Fitting a Helical Minibinder to a Citrus Methyltransferase-Like Protein

How do you hold on to a surface that mixes greasy side chains, acidic groups and the polar backbone of a strand? Covering the first is usually favorable, but covering the others strips away water that a binder must replace. That is the problem posed by our target, a 25S rRNA (uridine-N(3))-methyltransferase BMT5-like domain-containing protein from Citrus. Every structure and binding outcome here is computed, not measured.

Here is the target sequence: METETEKWSNHYSSKQRILLVGEGDFSFSLCLAREFGFAHNMVATCLDTQETIANKYSNAVDNVRELEERGCLVFYGVDAMQMSQHFFLRTHKFDRVIYNFPHVGFIFRENSYCQIQLNKELVKGFLRNAKLLLKEENGEIHVTHKEGDPYNKWELVKKAEKIGLTLQEVVPFCKQDYPGYDNKRAQGYLSDAPFHIGDSSTYKFRLFPQNGK

And here is the starting binder, 71 residues long: NREKRKLRRKLQDLQKQLQQIQEIIAAFEEYLASNGNSPEAKQYRHQLRLRKRRLQKVMRAIEEVRRKLSQ

Backbone model:
Amino acid sequence: METETEKWSNHYSSKQRILLVGEGDFSFSLCLAREFGFAHNMVATCLDTQETIANKYSNAVDNVRELEERGCLVFYGVDAMQMSQHFFLRTHKFDRVIYNFPHVGFIFRENSYCQIQLNKELVKGFLRNAKLLLKEENGEIHVTHKEGDPYNKWELVKKAEKIGLTLQEVVPFCKQDYPGYDNKRAQGYLSDAPFHIGDSSTYKFRLFPQNGK
Amino acid sequence: NREKRKLRRKLQDLQKQLQQIQEIIAAFEEYLASNGNSPEAKQYRHQLRLRKRRLQKVMRAIEEVRRKLSQ
Repeated sequence: METETEKWSNHYSSKQRILLVGEGDFSFSLCLAREFGFAHNMVATCLDTQETIANKYSNAVDNVRELEERGCLVFYGVDAMQMSQHFFLRTHKFDRVIYNFPHVGFIFRENSYCQIQLNKELVKGFLRNAKLLLKEENGEIHVTHKEGDPYNKWELVKKAEKIGLTLQEVVPFCKQDYPGYDNKRAQGYLSDAPFHIGDSSTYKFRLFPQNGK
Repeated sequence: NREKRKLRRKLQDLQKQLQQIQEIIAAFEEYLASNGNSPEAKQYRHQLRLRKRRLQKVMRAIEEVRRKLSQ
């Protein structure tokens, strides 16, 4: 039963109120919760129902059980494009809203116009909803996103800026910084090949940018 | 002294945790009062039980710290 001592996992603190969006097997949320020891300030969500997650990922049931034991709230069936209307989320503000590798699923080829438009709509809808759930003074939205073609065509930064968010920082994403995180969300046509680490970054957005901190 | 300052910081942290747990419980109870037959209700009742158990633990920890500070 802890704790006054602040713990850090990379960009995230155990004292920050953190919303995790679009989880698959919940391994990223669990990585943070394990580093923090207790996850009382964490809310982790996924689009799929509890039944679907249990069928898709053999480890998800155990991951969620451990998350809940550590104090994390878990919600299923949460659509990132509508989450600001969720009964619990709509009355809360977060220090961090995290969406790793947002993706609609492979409906068309990754570089096709239709697939890119679907992914652009997902990111646009997510950013609008996340903005409404963000604490004004220190709130940050973190999107981990692949670099290069065709991912640059999603225009993530332009979409964020159009709704009044400011890009604060872009940092390379390194999966090894998150022990136990299963990056199968990046599996599509990209594998765990060596160049994968250099192909992704975490984009950090704020409502009110911090200059010369 | 340093020991009492540590206890006061712990008390403040526990009181913040208590407030957060109470808000969560209230939100779930309000939802379930109107949506007790929803597909999500079983999962939310599970989450509510976990939060009520933690509430009791936090309340006992607060009582213990307050007792130590009054000495």

The binder meets the target with two helices. We edit the template, meaning the best design so far, and compare each variant with it.

We begin with R9H+H46Y. Binder Arg9, on the first helix, grazes target Glu4, while His46, on the second, hydrogen-bonds to target Glu68. The variant's predicted binding parallels the template's, so the template stays. His9 finds no steady partner and Tyr46 rests against Glu68, suggesting that packing can stand in for that hydrogen bond.

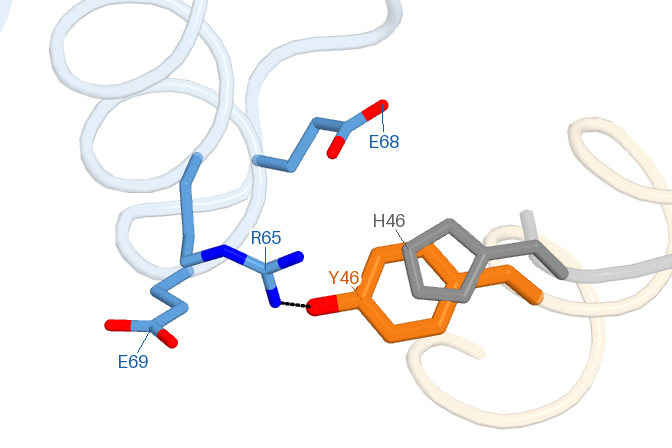
H46Y near target Arg65, Glu68 and Glu69, with the old side chain gray, the new one orange and target residues blue. In every panel, a dashed line is a polar contact in that particular model; the text goes by what most predictions agree on, which may be fewer bonds.

In K10I+Q20D, binder Lys10 starts out brushing target Glu4, and Gln20 brushing target Asn41. The variant engages the target about as strongly as the template in the model. Ile10 skims target Met1 and Thr3, and Asp20 forms a salt bridge with target Arg17. Exposed salt bridges often gain little over contact with water, which may apply here.

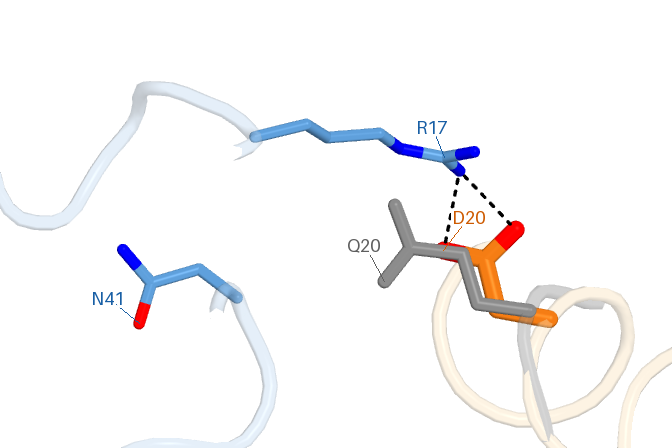
Q20D with target Arg17 and Asn41.

Now take L50F, where the binder's leucine lies against target Glu68. Per the model, this edit probably lowers affinity, and we drop it. The variant has no reliable docked arrangement, so we can only guess that a bulky ring fits poorly beside that acid.

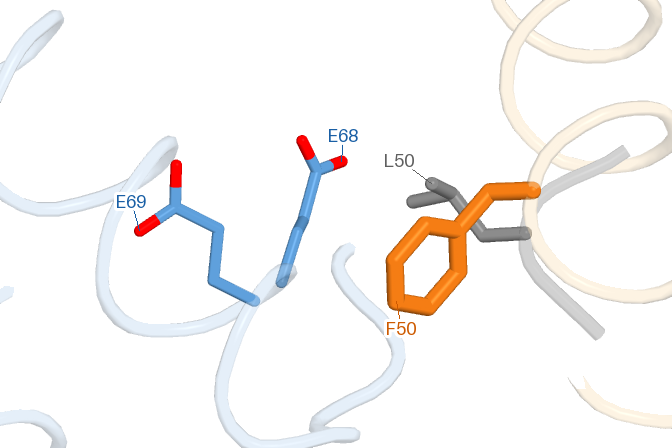
L50F with target Glu68 and Glu69.

F28H+L50N changes the same leucine along with binder Phe28, which sits against target Leu73, Phe75 and Phe87. Carrying both edits, the binder is predicted to bind better, and this becomes the template. His28 contacts target Phe88, while Asn50 only grazes Glu68. Binder Gln17 and Glu30 gain contacts with target His40 and Phe87, though some hydrogen bonds from the second helix disappear. Smaller, more polar side chains may let the helices settle differently, but we cannot credit either edit alone.

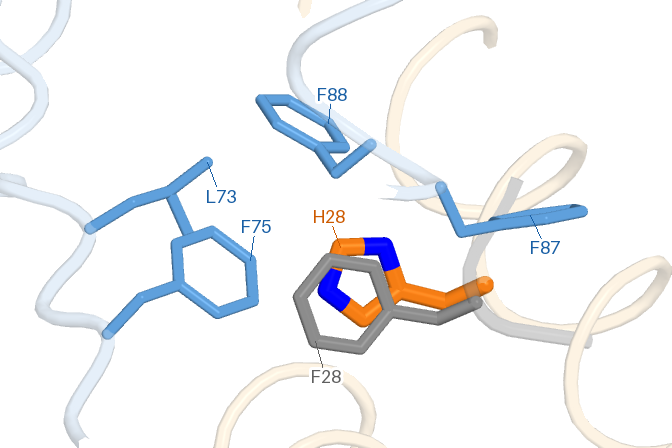
F28H with target Leu73, Phe75, Phe87 and Phe88.

Next comes D13F+R54F. Binder Asp13 lies against target Glu4, and Arg54 touches target Gly71 and hydrogen-bonds to the backbone of Glu69. Predicted binding falls far below the template's. Phe13 covers target Thr3 and Glu4, and Phe54 moves to target Met1 and His40. Leaving position 54 unable to hydrogen-bond may be the cost, although both edits are suspects.

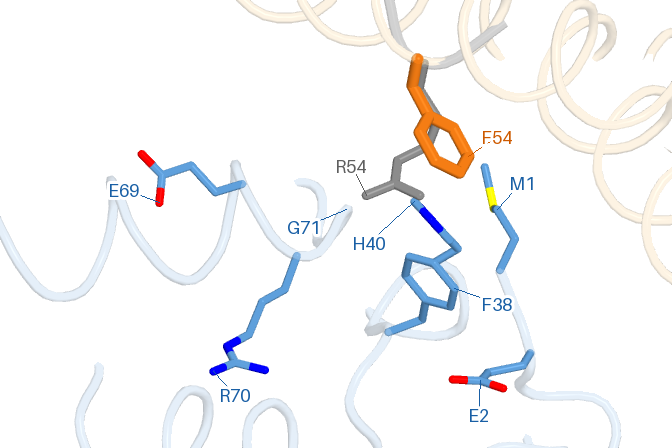
R54F with target Met1, His40, Glu69 and Gly71.

In R9K+Q47N, binder Arg9 has no steady partner, while Gln47 touches target Leu73 and hydrogen-bonds to the backbone of Val74. The variant is predicted to engage the target more strongly, and we carry both edits forward. Asn47 keeps the same contacts, Lys9 comes near the like charge of target Lys15, and binder Ala27 now meets target Phe88. Perhaps the shorter amide seats the binder better against the strand, though the pairing leaves that unproven.

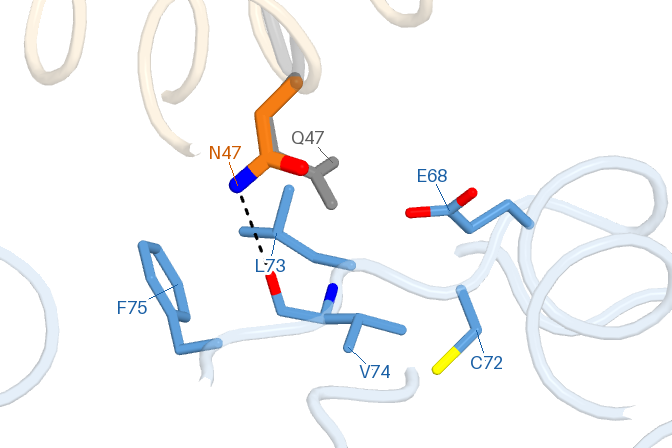
Q47N with target Leu73, Val74 and Phe75.

K10I+N47Q replaces binder Lys10, which skims target Met1 and Thr3, and Asn47, with its Leu73 and Val74 contacts. Per the model, affinity probably drops sharply. Ile10 rests on Thr3 and Gln47 keeps both contacts, but binder His46 loses its hydrogen bond to target Glu68, and Gln17 leaves target His40. Since K10I was tolerated in an earlier pair, the longer amide is the likelier cause, perhaps by shifting the helix.

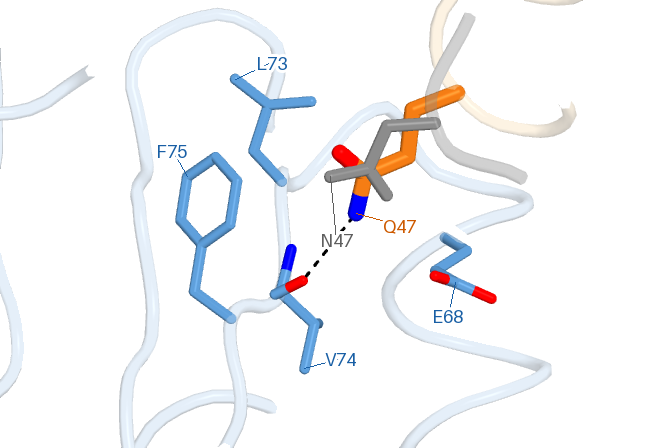
N47Q with target Glu68, Leu73, Val74 and Phe75.

What about D13F alone? In this template, binder Asp13 only just reaches target Glu4. With the edit, the binder is expected to bind like the template, which we keep. Phe13 lies against target Glu4 and His40 to no evident benefit. That points toward R54F in the earlier loss, although the template has since changed.

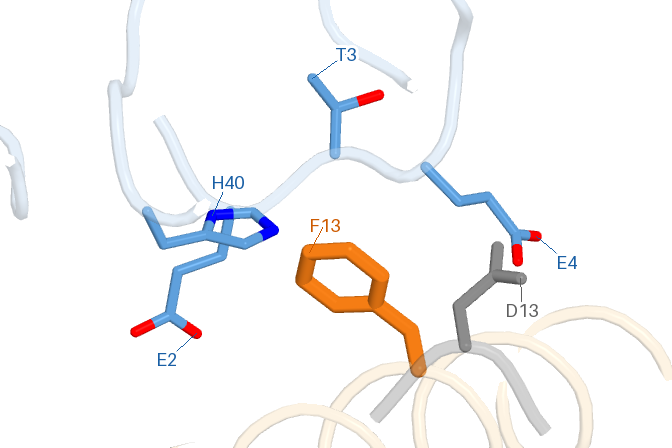
D13F with target Glu4 and His40.

Y31R+N50D alters binder Tyr31, which rests on target Phe87, and Asn50, at the fringe of target Glu68. In the prediction, the variant underperforms the template by a wide margin, and no dependable pose emerges. Either edit could be responsible: one trades an aromatic partner for a charge, and the other puts an acid beside an acid.

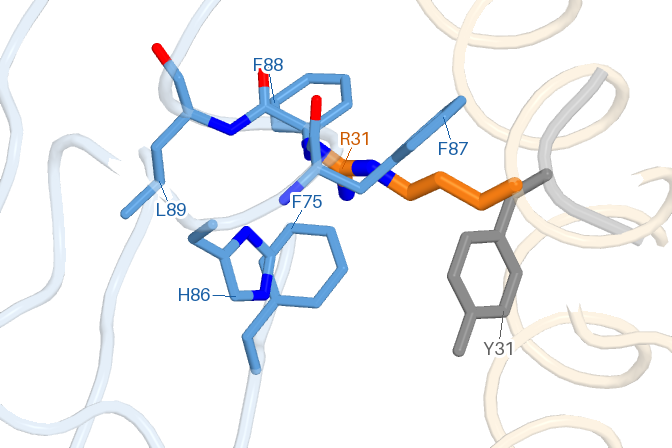
Y31R, overlaid on the earlier design's pose, with target Phe75, Phe87 and Phe88.

Consider A27I, where the binder's small alanine touches target Phe88. The variant engages the target more strongly in the model and becomes the template. Ile27 reaches both Phe87 and Phe88, even as binder Asn47 loses its hydrogen bond to target Val74. This edit stands alone, so the credit is clear, and the likely reason is that a branched hydrocarbon fills space beside the two rings.

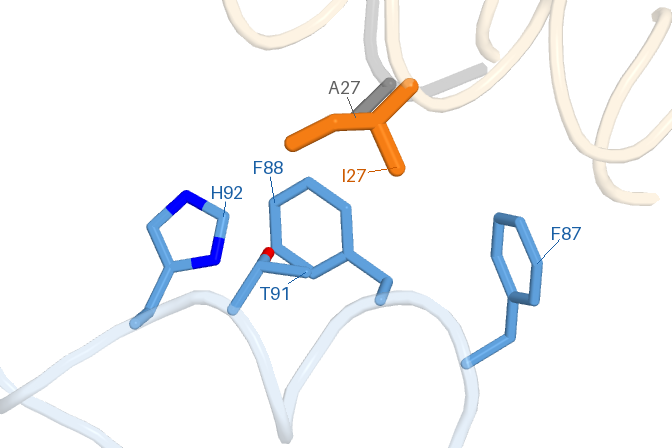
A27I with target Phe87, Phe88, Thr91 and His92.

In D13F+Q17R, binder Asp13 sits against the like charge of target Glu4, and Gln17 against target His40. Per the model, the pair probably leaves affinity about unchanged. Phe13 contacts target Thr3 and Glu4, binder Arg17 contacts target Glu2 and His40, and binder Arg54 gains a salt bridge to Glu2. The target's N-terminal tail may be too mobile to reward these additions.

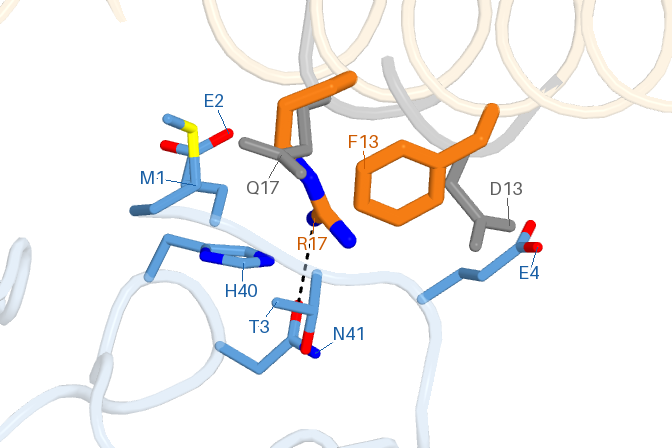
D13F+Q17R with target Glu2, Thr3, Glu4 and His40.

K10R+Q12R changes binder Lys10, which grazes target Glu4, and Gln12, which has no steady partner. Carrying these, the binder is predicted to bind much like the template. Arg10 lies along target Met1 and Glu2 and hydrogen-bonds to the Glu2 backbone, while Arg12 stays free. Again, gripping the tail seems to add little.

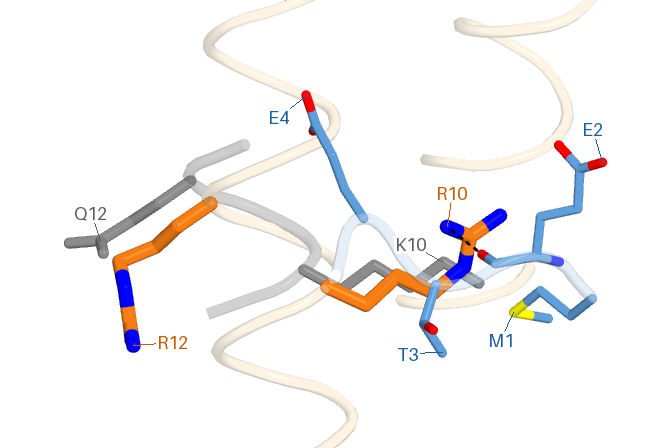
K10R+Q12R with target Met1, Glu2, Thr3 and Glu4.

In K6R+S34Q, neither original binder residue makes lasting contact with the target. Modelled binding parallels the template's. Arg6 just reaches target Thr3, and Gln34 just reaches target Phe87, presumably too lightly to matter.

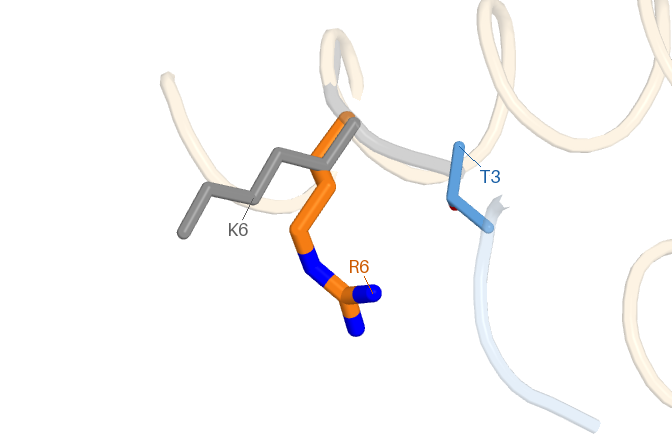
K6R with target Thr3.

Y44E replaces a tyrosine on the binder's second helix that rests on target Phe75. The variant is predicted to engage the target far less strongly, and the model cannot place it with confidence. A carboxylate is costly to bury against a nonpolar ring, which probably explains why it cannot substitute for tyrosine.

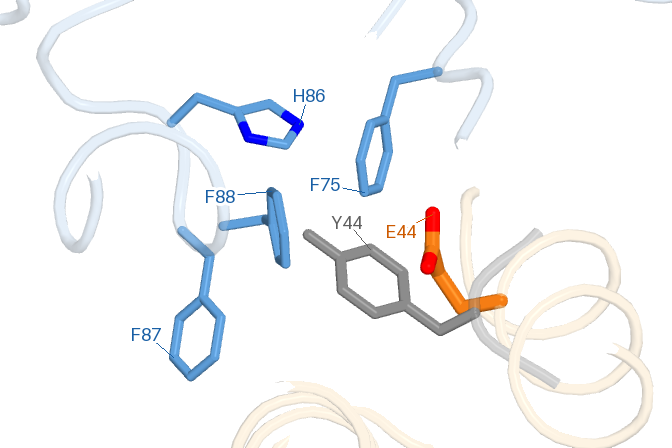
Y44E, overlaid on the earlier design's pose, with target Phe75, His86, Phe87 and Phe88.

K10R+I27F changes binder Lys10, at the edge of target Glu4, and Ile27, against target Phe87 and Phe88. Per the model, affinity probably falls steeply. Arg10 again lies along the tail, while Phe27 keeps Phe88 but exchanges Phe87 for target Thr91. K10R was tolerated before, so the ring is the main suspect, perhaps too large for the space isoleucine fills.

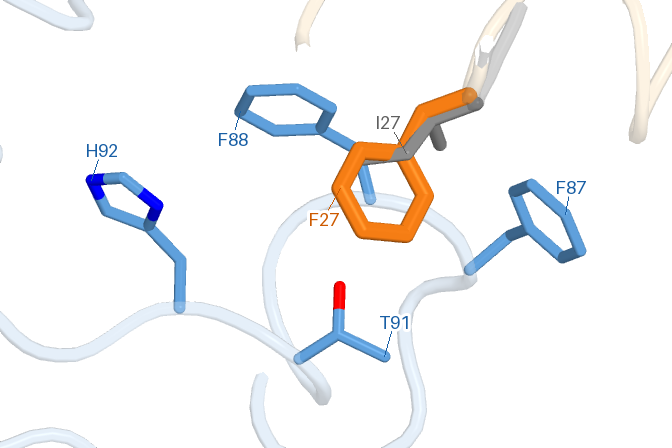
I27F with target Phe87, Phe88, Thr91 and His92.

N47G removes the binder side chain that touches target Leu73. With glycine here, the binder is expected to bind far worse than the template, and its placement becomes uncertain. Glycine both gives up that contact and tends to loosen a helix, and either effect could contribute.

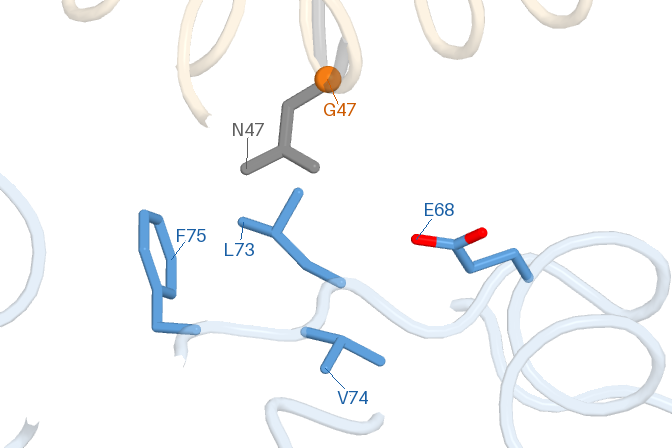
N47G, overlaid on the earlier design's pose, with target Leu73, Val74 and Phe75.

In Y31F+R54Y, binder Tyr31 starts against target Phe87, and Arg54 hydrogen-bonds to the backbone of target Glu69. The variant's predicted binding parallels the template's, and we leave both edits behind. Phe31 still contacts Phe87, so the hydroxyl seems dispensable. Tyr54 lies against target Met1 and His40 and hydrogen-bonds to His40, something phenylalanine's side chain could not do.

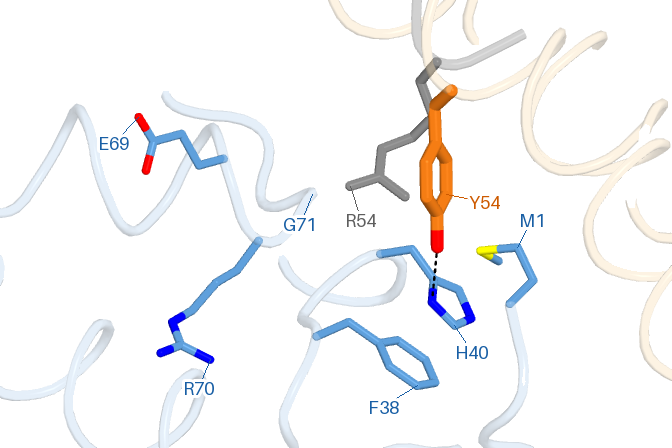
R54Y with target Met1, His40 and Glu69.

The best design overall therefore carries R9K+A27I+F28H+Q47N+L50N. It is predicted to bind far better than the starting binder, with a confidently modelled interface.

Here is its sequence: NREKRKLRKKLQDLQKQLQQIQEIIAIHEEYLASNGNSPEAKQYRHNLRNRKRRLQKVMRAIEEVRRKLSQ

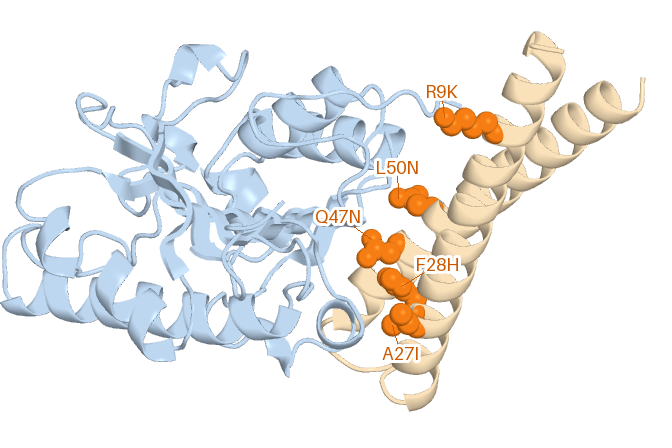
The final complex, with the target pale blue, the binder pale orange and side chains that differ from the start as orange spheres.

So what does this target want? The predictions favor well-fitted cover for its Leu73, Phe75, Phe87 and Phe88. On the binder, that means isoleucine at 27, tyrosine at 44 and an aromatic ring at 31, supported by Ile24 and His28. Along the target's strand and beside its Glu68, they favor small neutral amides at binder positions 47 and 50, though asparagine arrived at each with a partner edit. Binder position 54 appears to need a hydrogen-bonding side chain, either arginine or tyrosine, while extra contacts with the target's tail bring no predicted gain.

The predictions argue against glutamate at binder position 44, glycine at 47 and phenylalanine at 50. Less certainly, because these came in pairs, they discourage phenylalanine at 27 or 54, a return to glutamine at 47, and arginine at 31 combined with aspartate at 50.